Researcher: The target is the phosphocarrier protein HPr from Sporomusaceae: MELNLEIQNRAGLHARPAAMFSQKSNAFKSNIMIYKDGKSANAKSIISVMGLGVKKGDILLVKIDGSDAAEAGTALQKIVDEKFGEE

The starting antibody Fv, numbered sequentially along each chain, is: VH: EVQLVQSGAEVKKPGASVKVSCKASGYTFTDYYIHWVRQAPGQGLEWIGGIYPGSGNTKYRQKFQGRVTMTADTSTSTVYMELSSLRSEDTAVYYCARLGGEDDSGYNDGYFGVWGQGTLVTVSS VL: DVQVTQSPSSLSASVGDRVTITCRSSQSLPPEILKLLLSWYLHKPGKAPQLLIYEASNRASGVPDRFSGSGSGTDFTLTISSLQPEDFATYYCMQNLFRLVTFGQGTKVEIK

Structure prediction before any mutation:
Amino acid sequence: MELNLEIQNRAGLHARPAAMFSQKSNAFKSNIMIYKDGKSANAKSIISVMGLGVKKGDILLVKIDGSDAAEAGTALQKIVDEKFGEE
Amino acid sequence: EVQLVQSGAEVKKPGASVKVSCKASGYTFTDYYIHWVRQAPGQGLEWIGGIYPGSGNTKYRQKFQGRVTMTADTSTSTVYMELSSLRSEDTAVYYCARLGGEDDSGYNDGYFGVWGQGTLVTVSS
Amino acid sequence: DVQVTQSPSSLSASVGDRVTITCRSSQSLPPEILKLLLSWYLHKPGKAPQLLIYEASNRASGVPDRFSGSGSGTDFTLTISSLQPEDFATYYCMQNLFRLVTFGQGTKVEIK
Repeated sequence: MELNLEIQNRAGLHARPAAMFSQKSNAFKSNIMIYKDGKSANAKSIISVMGLGVKKGDILLVKIDGSDAAEAGTALQKIVDEKFGEE
Repeated sequence: EVQLVQSGAEVKKPGASVKVSCKASGYTFTDYYIHWVRQAPGQGLEWIGGIYPGSGNTKYRQKFQGRVTMTADTSTSTVYMELSSLRSEDTAVYYCARLGGEDDSGYNDGYFGVWGQGTLVTVSS
Repeated sequence: DVQVTQSPSSLSASVGDRVTITCRSSQSLPPEILKLLLSWYLHKPGKAPQLLIYEASNRASGVPDRFSGSGSGTDFTLTISSLQPEDFATYYCMQNLFRLVTFGQGTKVEIK
């Protein structure tokens, strides 16, 4: 399963948003990989997520493989759409 | 009010199994991790593992891998922890705890804001 | 394996004393991440653990302001500015890395 997430919060995937994205990803059995500018990160790794340097306005490609991929995609879309509960 | 209410005390013999329940109320059950932590007499707090009820995904401390099973029943908002092949050193108070604060924000921040009352499990001959 | 090392393992203090408990993370994560993942708990016999400090420095709801937390790099402290009789308890730091939760070994505070 693949989806594109537009990052809308001011901070992008730094510190707390990165922790939230990684924590949510860890809730699912599926393998979750994220891609930006030809670089990849394991979404379950907070350091790897931060290392991508994702900013407001970036489009994040997410590839999800596993039995709960649809549920994982829905959950990740939701926290991104809610801007991780911030501006 | 966010609450976790656990099943009552158990007395078991070595080699048996125990299944402790943790009934959640006052929040969206499937949105939060529930973890289990125990304290044996004279010992510190020890993490056992956790479950995300929304997916059923589990993670166990390696020392318990193969002896512990955590499950969630979304129809009753209840998490279960089953520990098998009990030994005397498994005598402890077992706590369930929810990640995050005492609200229903949906955020699973990395701290335990809500705890069950504890369940004493005694393993004796 | 990630460890959090807590010291001292026990202490005796008088009512009114300032008490400091330390917790060191062995994890080589950036300090801003370690702070988000570090919390402090109070535990009394027969009671459930109680959250005192979350994200290294934030007091939980209902916790008296004599309790404070701080951290620098991998070192974190819990301070009780004026020890009260009800503060006799065992205190734990905890680090949650999502897939692994680690408690310090605990600090027993005895009031004498």

Modeller: All structures and binding outcomes here are predictions from modelled complexes, not measurements.

Researcher: Take VL F98K. Does binding drop?

Modeller: Yes, predicted binding drops sharply. VL Phe98 lies against target Ala19, Gln23 and Ile46. With lysine, no reliable binding arrangement emerges, so I can only infer that positive charge suits this site poorly.

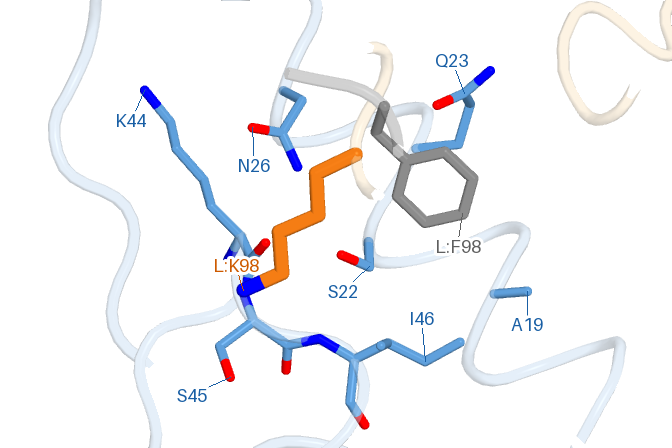
VL F98K is overlaid on the parent's pose near target Ala19, Gln23 and Ile46, with the old side chain gray, the new orange and target residues blue. Throughout, dashed lines are the polar contacts of just the one model drawn; a bond that most other predictions lack is treated as absent in the text.

Researcher: Is VL F98E an upgrade or a downgrade?

Modeller: A large predicted upgrade, and it becomes the parent. Glutamate trades the ring's packing for a hydrogen bond to the target's Ile46 backbone, while VL Arg99 gains one to the target's Asn26 backbone. Ile46 begins a helix, where exposed backbone NH groups would plausibly favor a carboxylate over lysine.

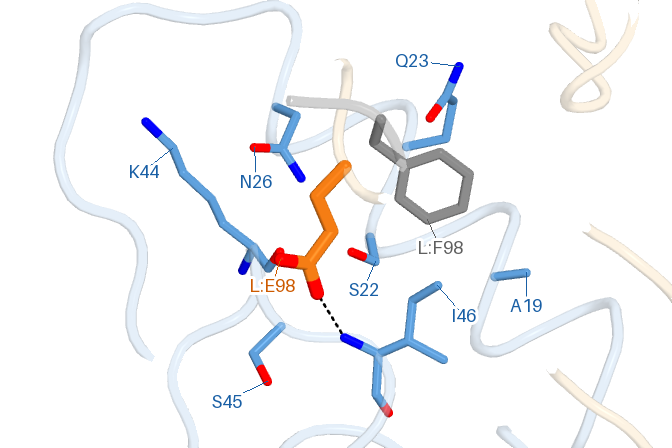
VL F98E is shown with target Lys44, Ser45 and Ile46.

Researcher: Is VL P30G better, worse or the same as that parent?

Modeller: Far worse, by prediction. VL Pro30 rests on target Ile47, and the glycine design has no dependable pose. Proline probably supplies both a nonpolar surface and loop rigidity.

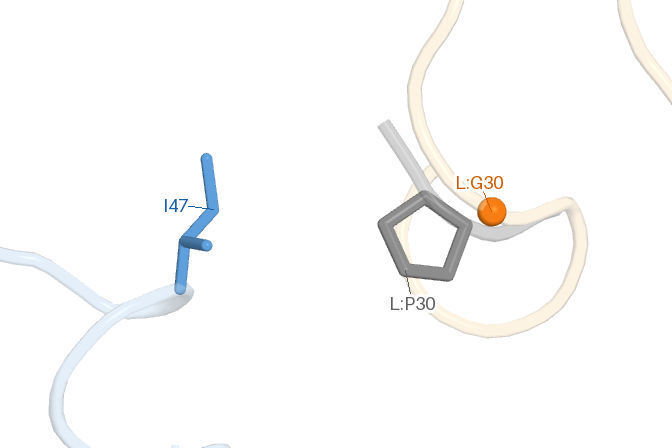
VL P30G is shown beside target Ile47.

Researcher: If VH N57K/VL P30M were built, would it beat the parent?

Modeller: Probably not; it is predicted to fall far short. In the parent, VH Asn57 hydrogen-bonds to the target backbone at Asn26 and Phe28, and VL Pro30 meets target Ile47. The new complex is too uncertain to interpret, and neither substitution can be blamed alone.

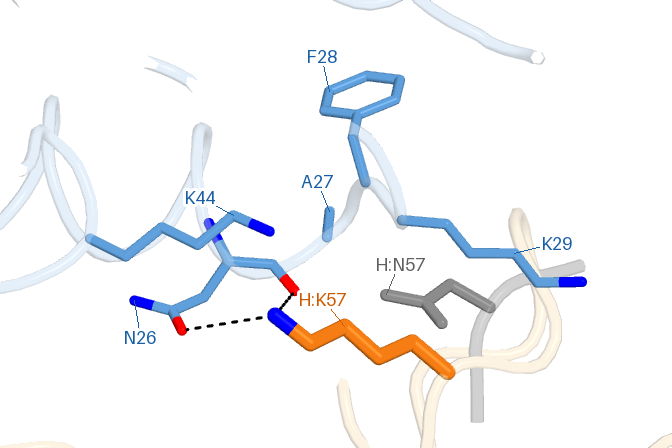
VH N57K is shown with target Asn26 through Lys29.

Researcher: Does binding drop with VH Y107F?

Modeller: No, it holds steady in the prediction. This CDR-H3 ring loses its hydrogen bonds to target Glu82 and Gly85, but still packs against target Met20, Phe84 and Gly85, adding Ile79. Elsewhere, new hydrogen bonds to target Lys24 may offset one lost to Gln23. Tyrosine stays.

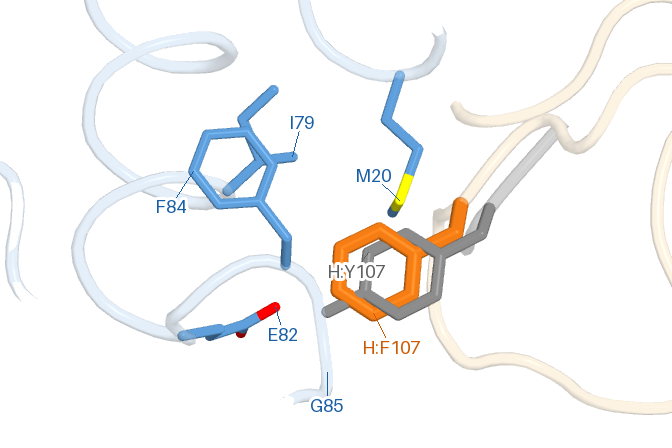
VH Y107F is shown among target Met20, Ile79, Glu82, Phe84 and Gly85.

Researcher: Upgrade or downgrade for VH N57Y?

Modeller: A large predicted downgrade. Tyrosine lies along target Asn26 through Lys29 without asparagine's backbone hydrogen bonds, and VH Tyr33 loses its bond to target Gln23. The bulky ring may unsettle its neighbors, outweighing a new salt bridge from VH Asp31 to target Lys78.

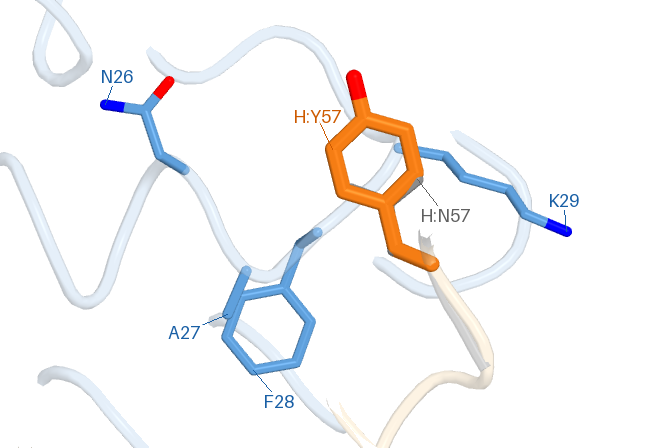
VH N57Y is shown beside target Asn26, Ala27, Phe28 and Lys29.

Researcher: How does VL R99D compare with the parent?

Modeller: It is predicted to be far worse. Arginine packs against target Asn26 and bonds to its backbone, whereas aspartate only grazes Asn26 and Gln23. VH Tyr33 also loses hydrogen bonds to target Gln23 and Ala27, as does VH Tyr52 to target Lys24. Negative charge here seems to disturb the surrounding interface.

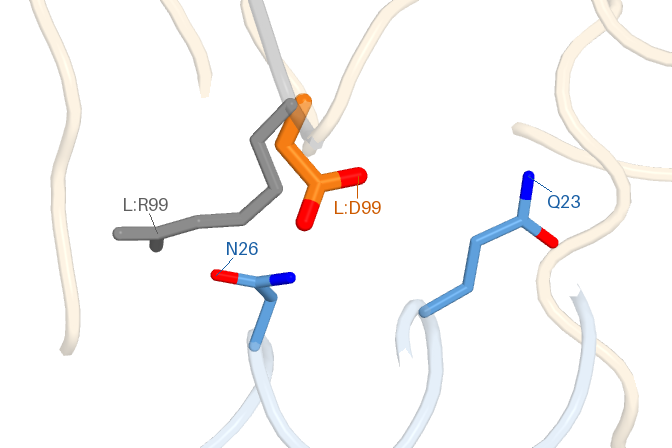
VL R99D is shown with target Gln23 and Asn26.

Researcher: Would VH Y33R beat the parent?

Modeller: Probably not; expect much weaker binding. VH Tyr33, in CDR-H1, covers target Gln23 and Ala27 and hydrogen-bonds to the backbone there and at Asn26. The arginine design finds no convincing placement, perhaps because a flexible, charged chain cannot replace a flat ring.

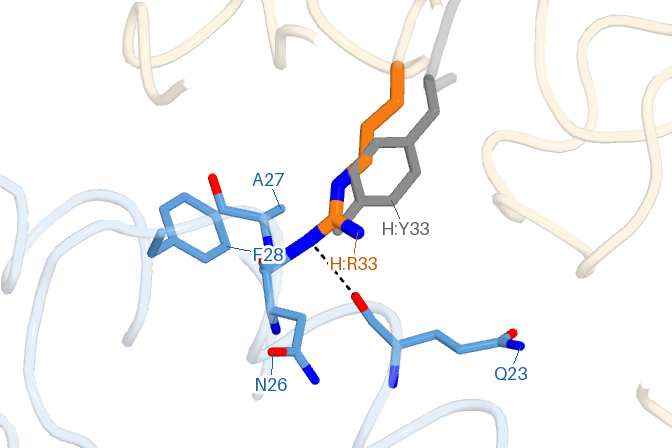
VH Y33R is shown with target Gln23, Asn26, Ala27 and Phe28.

Researcher: Judge VH G110F: does binding drop?

Modeller: No, predicted binding climbs steeply, making this the parent. Glycine had no lasting target contact, while phenylalanine reaches from CDR-H3 onto target Ala19 and Gln23. The VH Asp109 backbone also gains a hydrogen bond to that glutamine. Covering this helix face probably outweighs the bond VH Tyr33 loses to target Asn26.

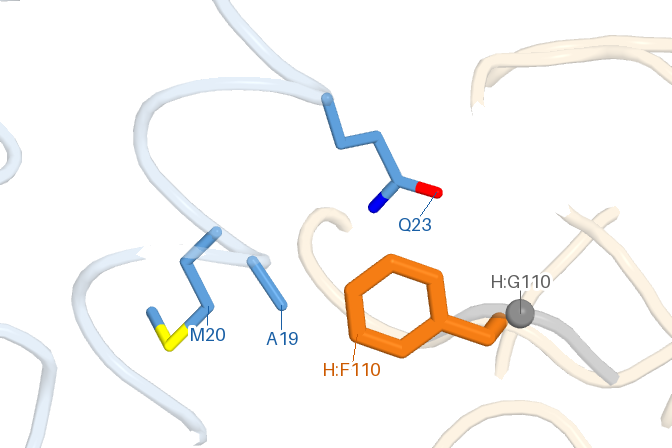
VH G110F is shown beside target Ala19, Met20 and Gln23.

Researcher: Is VH N57S an upgrade or a downgrade?

Modeller: Neither; a predicted sideways move, so asparagine stays. Serine gives up the backbone hydrogen bonds and keeps only the contact with target Lys29. Since tyrosine also lost those bonds and fared badly, compactness may matter more than the bonds, though the parents differ.

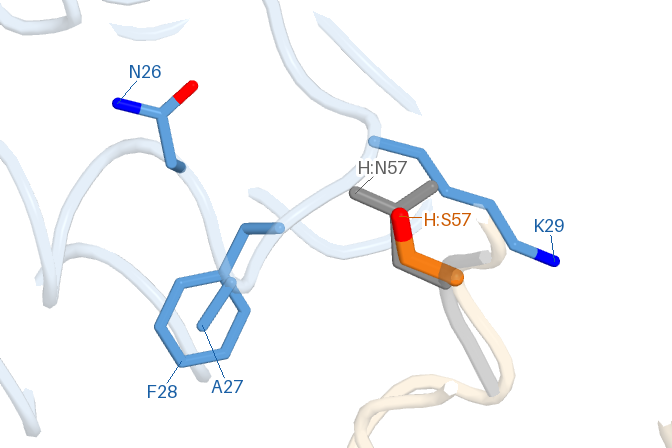
VH N57S is shown with target Asn26 through Lys29.

Researcher: On this parent, is VH Y107F better, worse or the same?

Modeller: About the same, as modelled. The hydrogen bond to target Glu82 gives way to packing against target Met20, Ile79, Phe84 and Gly85. The hydroxyl again looks dispensable, but the parent is unchanged.

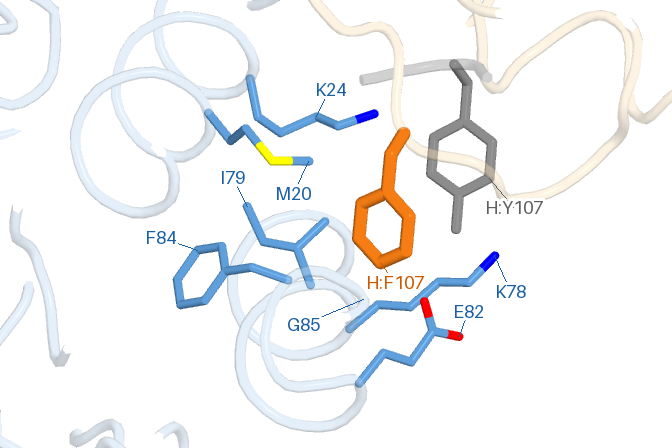
VH Y107F is shown near target Met20, Lys78, Ile79, Glu82 and Phe84.

Researcher: Would VL L36F outdo the parent?

Modeller: Probably not; they are predicted to be even. Both side chains lean on target Arg16 from CDR-L1, so the larger ring finds no new partner. Leucine stays.

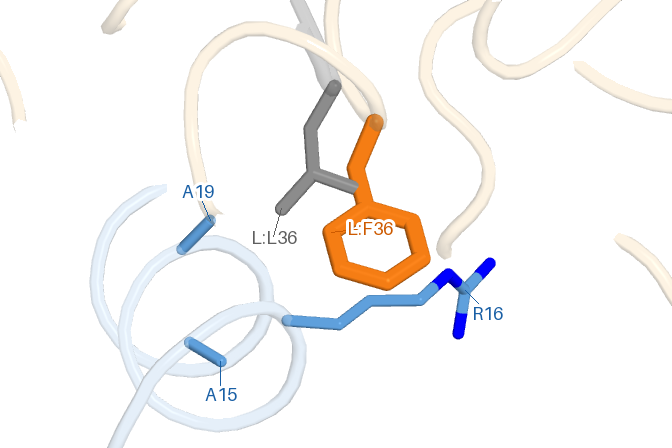
VL L36F is shown with target Ala15, Arg16 and Ala19.

Researcher: With VH Phe110 present, does VH Y33R lower binding?

Modeller: Yes, predicted binding falls a long way. Tyrosine's packing and backbone hydrogen bonds at target Gln23 and Ala27 disappear, and arginine merely brushes Asn26 and Ala27. That again suggests a need for a ring.

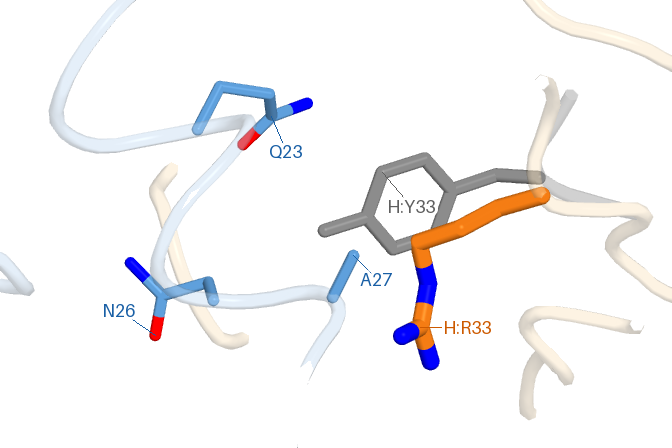
VH Y33R is shown beside target Gln23, Asn26 and Ala27.

Researcher: Is VH Y33W/VL R99G an upgrade or a downgrade?

Modeller: A predicted upgrade, and both substitutions carry forward. Tryptophan keeps the contact with target Ala27 but lacks tyrosine's hydrogen bonds. Glycine lets go of target Asn26, which VH Lys59 now packs against and hydrogen-bonds to. That handover may help, but neither substitution can be credited separately.

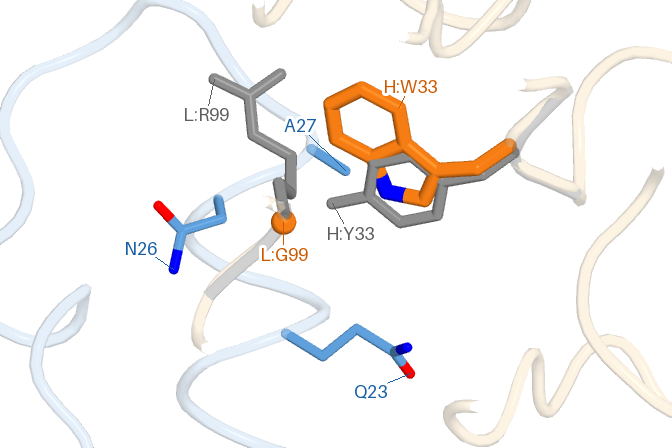
VH Y33W/VL R99G is shown with target Gln23, Asn26 and Ala27.

Researcher: Is VH D31N/VL I33M better, worse or the same?

Modeller: The same in predicted binding, so neither is kept. VH Asp31 only skims target Lys24, and asparagine makes no persistent contact. Methionine preserves VL Ile33's packing against target Ala15, Ile46 and Met50 and adds Ala19, with no evident benefit for the pair.

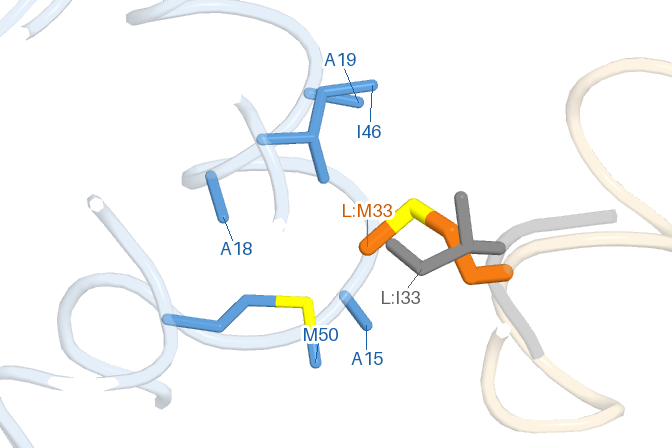
VL I33M is shown among target Ala15, Ala19, Ile46 and Met50.

Researcher: If built, would VH K59H/N108T beat the parent?

Modeller: Probably not; it is predicted to fall short. Histidine bonds to the backbone of target Asn26, whereas lysine bonds to its side chain. Threonine replaces a glancing contact with packing against target Met20 and a backbone hydrogen bond to Gln23, but VH Tyr107 loses hold of target Met20 and Gly85. Either shift could be responsible.

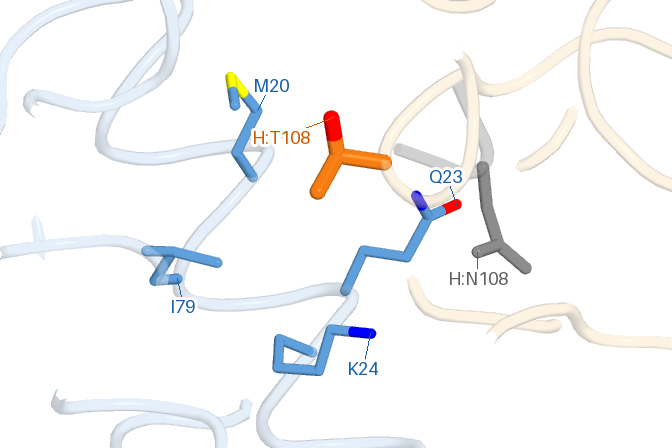
VH N108T is shown with target Met20, Gln23, Lys24 and Ile79.

Researcher: Which design ranks highest overall?

Modeller: The one with VH Y33W/G110F and VL F98E/R99G, predicted to bind far better than the start: VH: EVQLVQSGAEVKKPGASVKVSCKASGYTFTDYWIHWVRQAPGQGLEWIGGIYPGSGNTKYRQKFQGRVTMTADTSTSTVYMELSSLRSEDTAVYYCARLGGEDDSGYNDFYFGVWGQGTLVTVSS VL: DVQVTQSPSSLSASVGDRVTITCRSSQSLPPEILKLLLSWYLHKPGKAPQLLIYEASNRASGVPDRFSGSGSGTDFTLTISSLQPEDFATYYCMQNLEGLVTFGQGTKVEIK

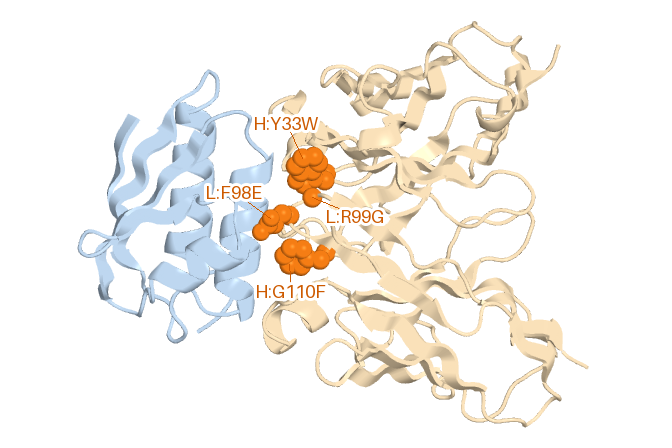
The whole final complex shows the target in pale blue and the binder in pale orange, with side chains that differ from the start as orange spheres.

Researcher: What does this target want from a binder?

Modeller: The predictions most clearly favor glutamate at VL 98, bonding to the target's Ile46 backbone, and phenylalanine at VH 110, covering target Ala19 and Gln23. They also favor an aromatic ring at VH 33 against target Ala27, a compact polar residue at VH 57 and proline at VL 30 against target Ile47. VH Trp33 and VL Gly99 are supported only as a pair, with VH Lys59 engaging target Asn26.

Either tyrosine or phenylalanine serves at VH 107. The modelled interface also retains nonpolar contacts from VL 29, 33 and 36, and salt bridges from VH Asp109 and VL Glu55 to target Arg16, though no substitution tests those bridges.

The predictions argue against lysine at VL 98, glycine at VL 30, aspartate at VL 99, arginine at VH 33, a bulky ring at VH 57 and the VH K59H/N108T pair.